Changing a nanobody, one mutant at a time, against a DUF3240 protein from Methylobacillus

The target is a DUF3240 domain-containing protein from Methylobacillus, and the stretch used here may be only one domain of it. DUF stands for "domain of unknown function".

Target sequence: MSHTLIQLVVADRLEEAVIDWLLHYPQPLVFETGEVRQYGQPLHSLKEKVAGCRQQVLFTLELPSGQVDDLRSGLYQHFSTELVRFRAMKLE

The site lies on two helical stretches and the loops beside them. The helices contribute R13, L14, E16, A17, D20, W21 and H24, then G66, Q67, D70, S73, G74, Q77 and H78. The loops add Y25, P26, Q27, P28 and F79. It is a mixed surface, with acidic, basic, polar and greasy residues side by side.

The binder is a nanobody, a single antibody domain that usually grips its target through three loops, CDR1, CDR2 and CDR3. Residues are numbered sequentially along each chain as shown, not by an antibody scheme.

Starting nanobody: QVQLVESGGGLVQAGGSLRLSCAASGFTSRNANRYWYRQAPGKEREWVAAISPGGSFTRYADSVKGRFTISRDNAKNTVYLQMNSLKPEDTAVYYCNVRTYERDAPAEDYWGQGTQVTVSA

Predicted starting complex, target first:
Amino acid sequence: MSHTLIQLVVADRLEEAVIDWLLHYPQPLVFETGEVRQYGQPLHSLKEKVAGCRQQVLFTLELPSGQVDDLRSGLYQHFSTELVRFRAMKLE
Amino acid sequence: QVQLVESGGGLVQAGGSLRLSCAASGFTSRNANRYWYRQAPGKEREWVAAISPGGSFTRYADSVKGRFTISRDNAKNTVYLQMNSLKPEDTAVYYCNVRTYERDAPAEDYWGQGTQVTVSA
């Protein structure tokens, strides 16, 4: 059974909501979170301009590859792709 | 304005079967996580089963594993609970639930009105 590594890059203000969604997902999920700073895009808010970056939260979890599309589609029923970025890498 | 309507409850003898339905309306997502809970008289509401948006994963409380099957029909926005080998201990009001997420707001739970299941010895 192949597994896929999933990363979610989540807008700071959505961290609690995404945590709650993952904790209520029907499959038991183990995930890690970490603060990340995003550089290289235009910054618009005063908070971002003072910090020189956009603060976000990185989520990391593994999932059997056959279940990835289900989780992704369910996640995006509730959260926008602008605020929650989904990355997937199949593991061998 | 999420609305959930359960149906299919009734009186059944031990060892029998029932199929519950939960039709949902009033939300734009067709693929939310869906849940069944139950509450027996004098007890706290307890989780029974869950199904992922595409149906690829299901999970059950230990007390119902092997006897209950959750399924969904996303075209009808409906979730089902097939209950086999029923026991008197399964007697409860059964509720379906969906948990929604709004931008910049706390998660919200929506519940149906419930359907009574009574299992006689």
């Amino acid at each position: 059974m192949s597994h896929t590594l999933i990363q979610l890059v989540v807008a700071d203000r959505l961290e609690e909501a995404v945590i709650d969604w993952l904790l209520h997902y029907p499959q038991p999920l183990v995930f890690e979170t970490g603060e990340v700073r995003q550089y290289g895009q235009p910054l618009h808010s005063l908070k971002e301009k003072v910090a020189g970056c956009r603060q976000q939260v990185l989520f990391t979890l593994e999932l059997p590859s056959g279940q990835v599309d289900d989780l992704r589609s369910g996640l995006y029923q509730h959260f926008s792709t602008e605020l929650v970025r989904f990355r997937a890498m199949k593991l061998e | 304005q999420v609305q959930l309507v359960e149906s299919g409850g009734g009186l059944v003898q031990a060892g029998g079967s029932l199929r519950l339905s939960c039709a949902a309306s009033g939300f734009t997502s067709r693929n939310a996580n869906r849940y069944w809970y139950r509450q027996a008289p004098g007890k706290e509401r307890e989780w029974v089963a869950a199904i992922s948006p595409g149906g690829s994963f299901t999970r059950y409380a230990d007390s119902v594993k092997g006897r209950f099957t959750i399924s969904r029909d996303n075209a009808k926005n409906t979730v089902y609970l097939q209950m086999n080998s029923l026991k008197p201990e399964d007697t409860a009001v059964y509720y379906c639930n969906v948990r929604t997420y709004e931008r910049d707001a706390p998660a919200e739970d929506y519940w149906g009105q419930g359907t009574q299941v009574t299992v006689s010895a």

Structures and shifts in binding alike were computed; none was measured. The starting design was the first reference, and the model could not place it on the target with any confidence, so its contacts are unknown. Each mutant was compared with the reference of the moment and replaced it only if it was predicted to bind better.

The first mutant carried S56T, in CDR2. Both residues have a small side chain with a hydroxyl, and threonine adds a methyl group. What S56 touched could not be said. S56T probably made no difference to binding, and the reference stayed. The mutant could not be placed reliably either, so there are no contacts to interpret.

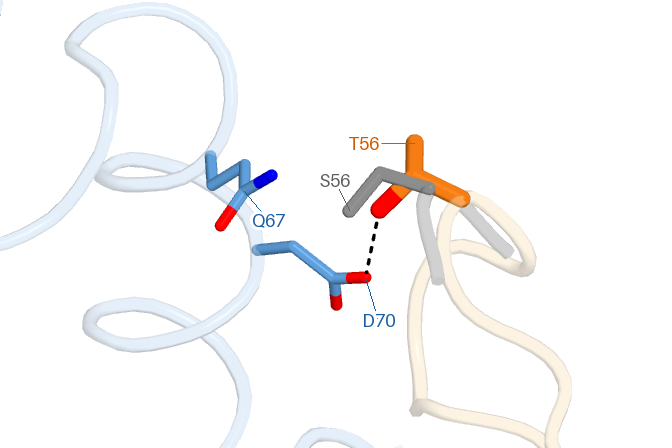
S56T in the binder, with the old side chain in gray, the new one in orange and the target's Q67 and D70 in blue. In every panel, a dashed line is a polar contact in that particular model; a bond that most other predictions lack is treated as absent in the text.

The next mutant combined three changes: P53R and S56I in CDR2, and T100S in CDR3. Again the old contacts were unknown. With all three in place, the complex was expected to form less readily, and the reference was kept. No dependable pose emerged, so the loss cannot be explained or assigned to any one change.

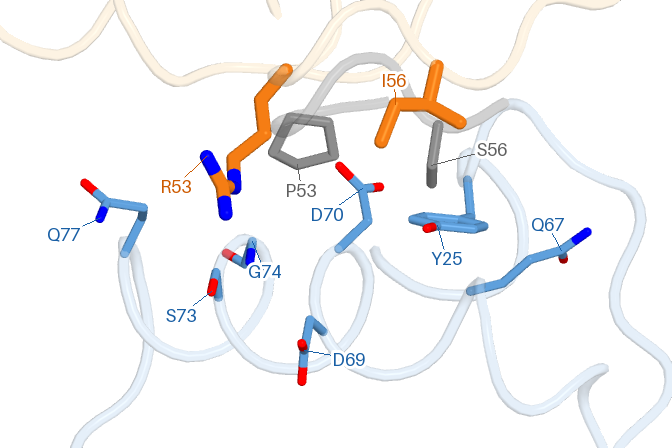
P53R and S56I in the binder, near the target's Y25, Q67, D69, D70, S73, G74 and Q77.

F57V followed, in CDR2, trading a large aromatic side chain for a small branched one. F57 had no contacts that could be trusted. For F57V, the predicted direction of binding was sharply upward, and the mutant became the reference. The model could now place the nanobody, with V57 against the target's P26, Q27 and Q67. The smaller side chain may simply suit this spot better, though without a reliable earlier pose that is a guess.

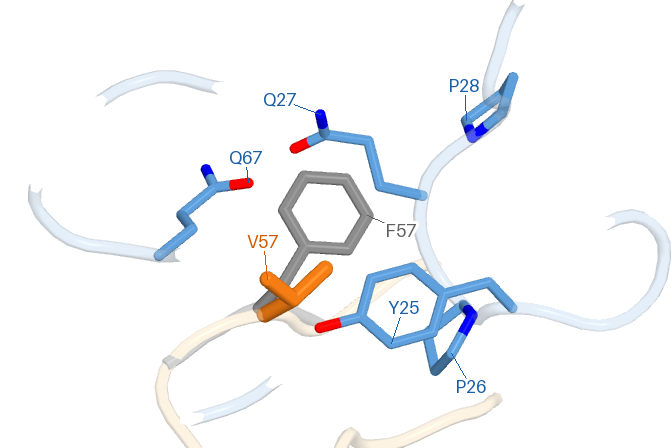
F57V in the binder, near the target's Y25, P26, Q27, P28 and Q67.

Y101F changed CDR3 by removing a single hydroxyl. In the reference, Y101 lay against the target's A17, D20, W21, H78 and F79 and hydrogen-bonded to D20. Introduced into the reference, Y101F produced a predicted loss in binding and was not kept. F101 still met W21, H78 and F79, and its backbone bonded to H78, but the link to D20 was gone. Phenylalanine has no hydroxyl to make it, which is the likely reason. New contacts from the binder's D104 did not make up the difference.

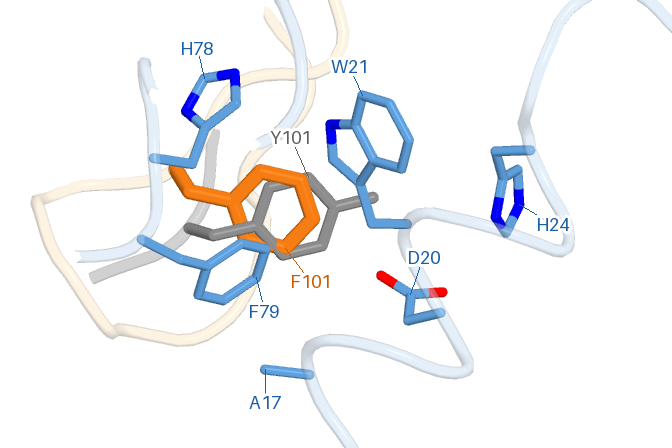
Y101F in the binder, near the target's A17, D20, W21, H24, H78 and F79.

N31L swapped a polar side chain for a greasy one in CDR1. N31 had packed on the target's Q77 and hydrogen-bonded to it. What was modelled here appeared to enhance binding, and the N31L mutant became the new reference. L31 gave up the hydrogen bond but lay against both S73 and Q77. A nonpolar side chain probably gains more from being covered at this spot than the amide did.

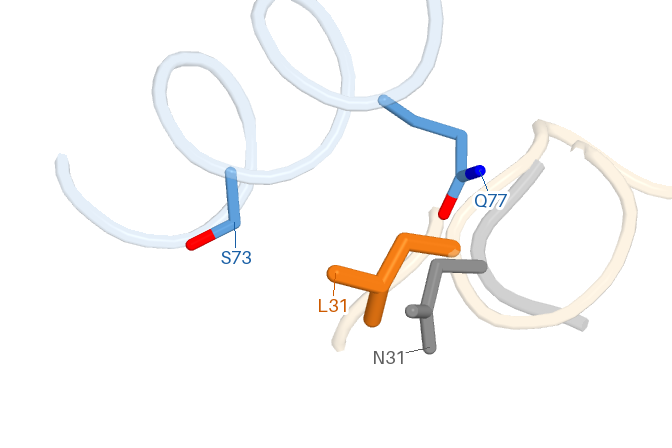
N31L in the binder, near the target's S73 and Q77.

Another triple mutant brought together N33I in CDR1, G54Y in CDR2 and Y101T in CDR3. N33 had touched the target's P26, the backbone of G54 had bonded to D70, and Y101 had its broad contacts and its bond to D20. Together the changes seemed inconsequential for predicted binding, and the reference stood. I33 reached W21 and Y25 as well as P26, and Y54 added packing on D70 and S73, but T101 kept only H78, and the binder's D104 lost its salt bridge with R13. Gains and losses may have cancelled, though the separate effects cannot be told apart.

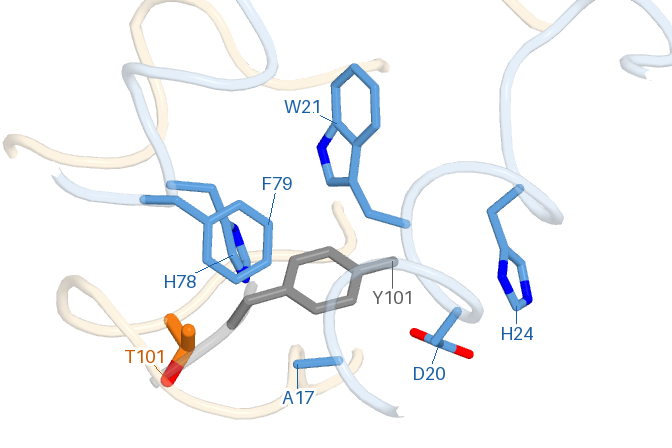
Y101T in the binder, near the target's A17, D20, W21, H24, H78 and F79.

S56H put a bulkier, aromatic ring in CDR2. In the reference, S56 bonded to the target's D70 through both backbone and side chain, and also packed on it. S56H probably impaired binding, and was dropped. H56 kept both kinds of hydrogen bond but no longer packed on D70, and that lost packing is the likeliest cause.

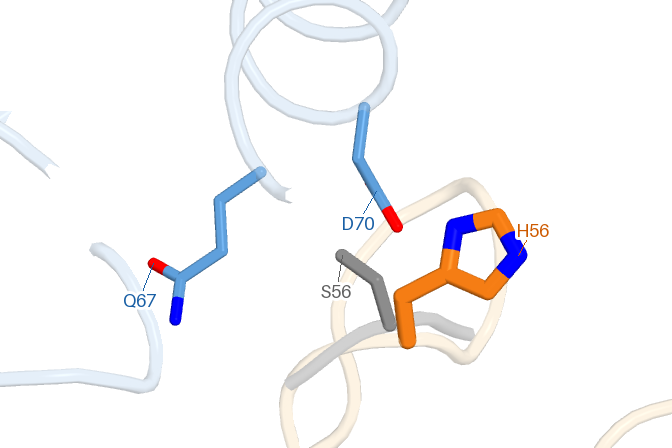
S56H in the binder, near the target's Q67 and D70.

G54I gave CDR2 a greasy side chain where there had been none. G54 had met the target only through a backbone hydrogen bond to D70. With G54I, the complex was expected to form about as readily as before, so the reference did not change. The backbone bond survived and I54 packed on D70. A greasy side chain probably gains little from a charged neighbor.

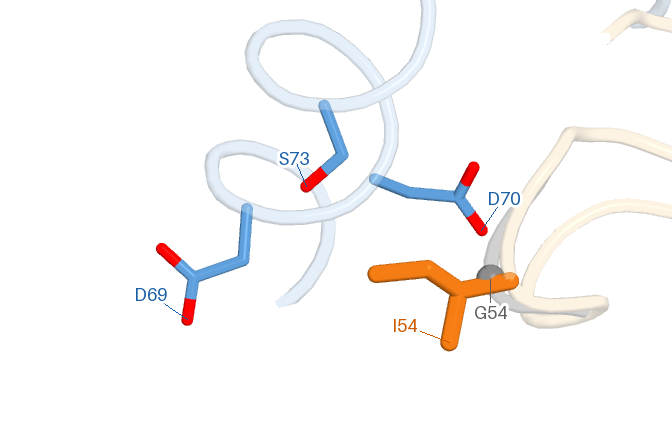
G54I in the binder, near the target's D69, D70 and S73.

S56N returned to position 56 with a polar amide. S56 still had its two kinds of hydrogen bond to D70 and its packing there. For S56N, the predicted direction of binding was downward, and the reference was retained. N56 kept only the backbone bond. Although asparagine is polar, it did not replace the serine's side-chain contacts with D70, which probably explains the loss.

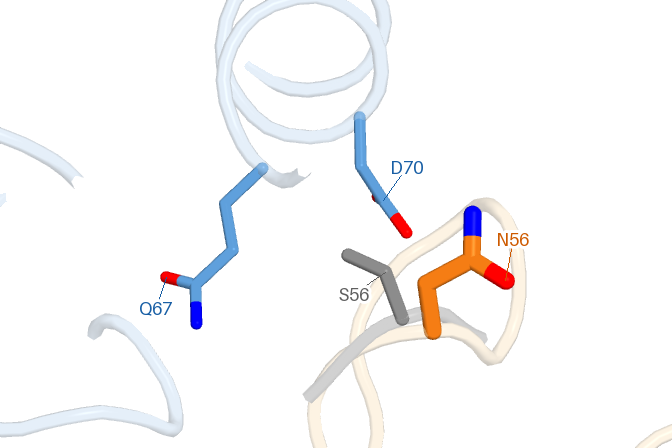
S56N in the binder, near the target's Q67 and D70.

The next mutant joined L31G in CDR1, V57F in CDR2 and R103G in CDR3. L31 had covered S73 and Q77, V57 had packed on P26, Q27 and Q67, and R103 had only grazed R13 and L14. Introduced together into the reference, they produced a large predicted loss in binding and were rejected. G31 had only a backbone bond to H78, F57 touched Y25, Q27 and Q67 but not P26, and G103 made only glancing contact. The salt bridge between the binder's D104 and the target's R13 also disappeared. Several contacts weakened at once, so the blame cannot be divided.

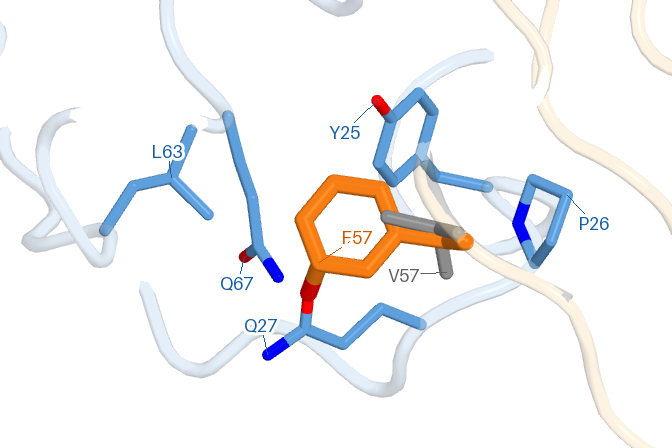
V57F in the binder, near the target's Y25, P26, Q27, L63 and Q67.

Three changes came together again: S29V in CDR1, G55L in CDR2 and Y101F in CDR3. S29 had only brushed Q77, the backbone of G55 had bonded to D70, and Y101 had its packing and its bond to D20. What was modelled in this case appeared to impair binding severely, and the reference was unchanged. The model no longer placed the nanobody with confidence, so the contacts cannot show which change mattered most.

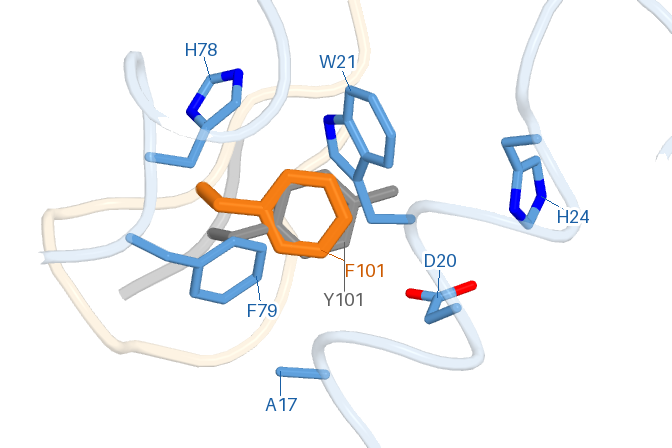
Y101F in the binder, near the target's A17, D20, W21, H24, H78 and F79.

S56G removed the side chain at position 56 altogether. S56 had been making its backbone and side-chain bonds to D70 and packing on it. It seemed that S56G, placed in the reference, was unfavorable to predicted binding, and it was set aside. Only the backbone bond remained. Glycine has no side chain with which to bond or pack, which fits the loss.

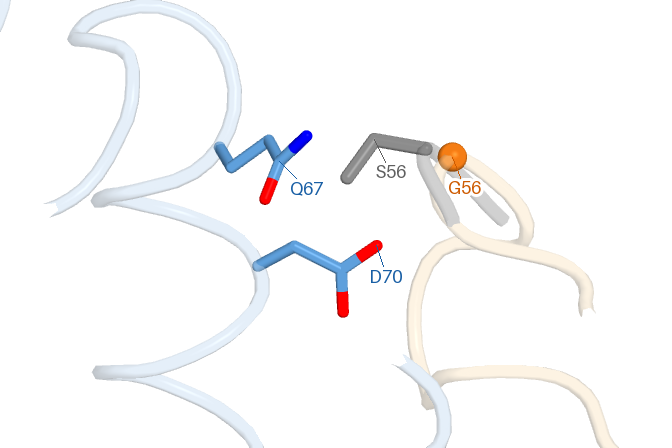
S56G in the binder, near the target's Q67 and D70.

R99P replaced a positively charged residue in CDR3 with a rigid, uncharged one. R99 had formed a salt bridge with the target's D20 and packed on H24. R99P probably impaired binding badly, and was discarded. P99 made no lasting contact, and the binder's Y101 lost its bond to D20 and its packing on A17 and F79. Losing the positive charge opposite D20 is a likely part of the cause.

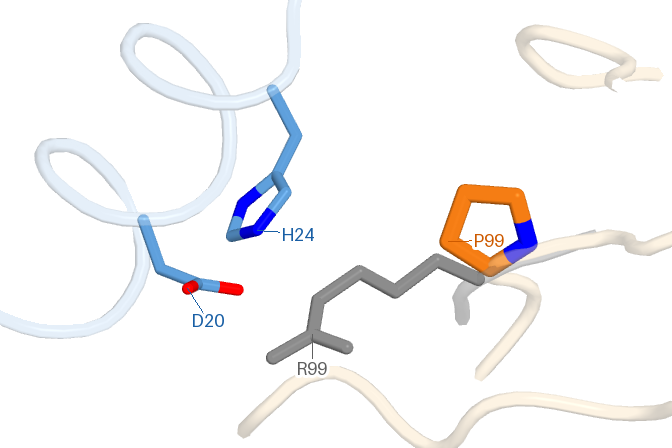
R99P in the binder, near the target's D20 and H24.

R99K tested the same position with the positive charge kept. R99 was still bridging to D20 and packing on H24. With R99K, the complex was expected to form less readily, so the arginine stayed. K99 packed on H24 but made no salt bridge with D20. Charge alone, it seems, was not enough without that pairing.

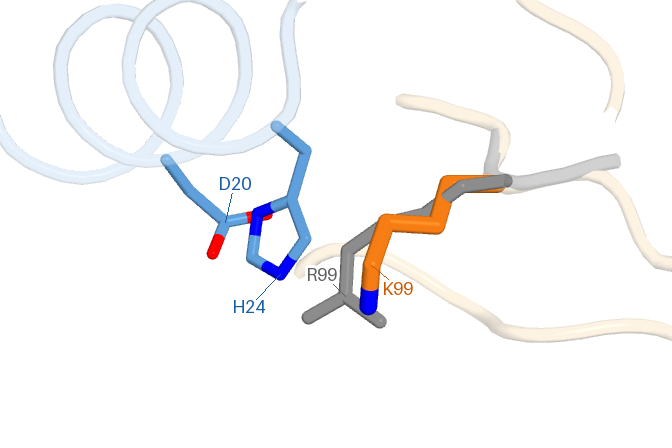
R99K in the binder, near the target's D20 and H24.

S29L placed a greasy side chain in CDR1, where S29 had only grazed the target's Q77. For S29L, the predicted direction of binding was upward, and the mutant became the reference. L29 touched Q77 just as lightly. The binder's R59 now also packed on P28, but the contacts do not really explain the gain.

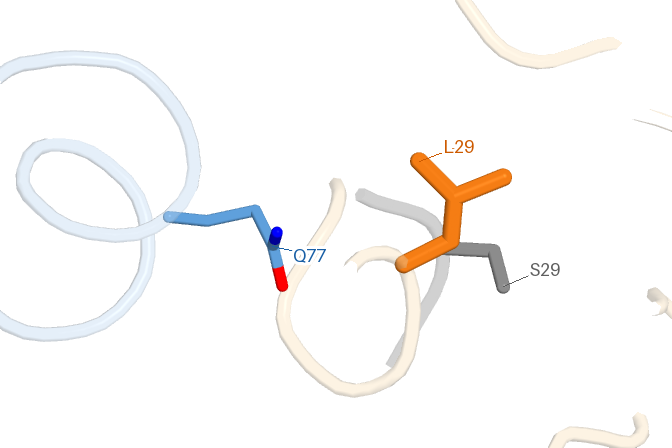
S29L in the binder, near the target's Q77.

Another mutant combined G55S and S56T in CDR2 with A107G in CDR3. G55 had a backbone bond to D70, S56 had its bonds and packing there, and A107 had barely met D20. Introduced together into the reference, the three produced a predicted gain in binding and were carried forward. S55 and T56 preserved the contacts with D70, while G107 gained a backbone bond to D20. The binder's D104 also packed on R13 and L14. Those additions may have helped, but the three changes were not separated.

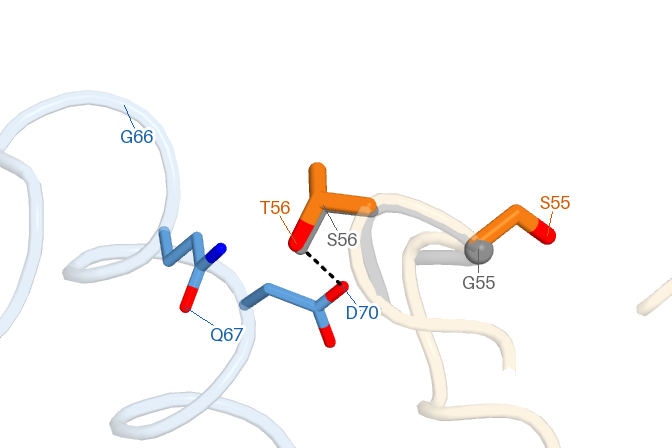
S56T and G55S in the binder, near the target's G66, Q67 and D70.

That last mutant was the best of the run, and it was predicted to bind far better than the starting design, with a pose the model held confidently. It carries S29L, N31L, G55S, S56T, F57V and A107G.

Final nanobody: QVQLVESGGGLVQAGGSLRLSCAASGFTLRLANRYWYRQAPGKEREWVAAISPGSTVTRYADSVKGRFTISRDNAKNTVYLQMNSLKPEDTAVYYCNVRTYERDAPGEDYWGQGTQVTVSA

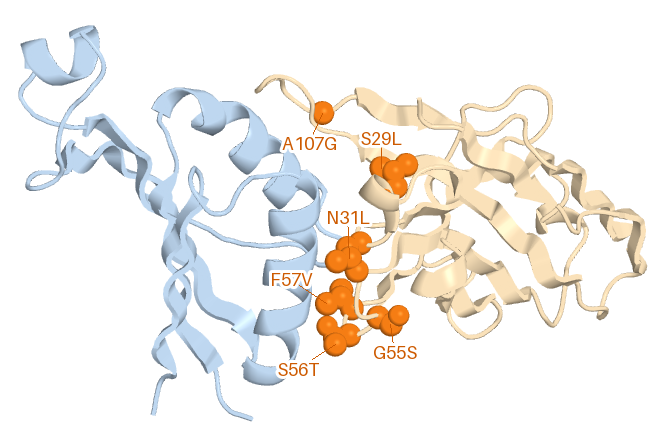
The whole final complex, with the target in pale blue, the binder in pale orange and the side chains that differ from the start as orange spheres.

Taken together, the predictions favor a binder that answers the target's two acidic spots and covers the less polar surface around them. Opposite D20, position 99 wants arginine: lysine lost the salt bridge, and proline did much worse. Position 101 seems to want tyrosine, which packs broadly and bonds to D20. Phenylalanine alone was worse, while threonine held level only alongside other changes.

At D70, position 56 favors a small side chain with a hydroxyl. Histidine, asparagine and glycine each lost ground, whereas threonine kept every contact in the final design, though its own contribution is unproven. Position 57 favors compact valine over phenylalanine, against P26, Q27 and Q67. In CDR1, leucine is favored at 31, over S73 and Q77, and at 29, for reasons the contacts leave open. Position 54 tolerated isoleucine without benefit, and the merits of S55 and G107 remain untested on their own.

What to avoid is losing the pairing with D20, stripping the side-chain contacts from D70, or putting a bulky ring at position 57.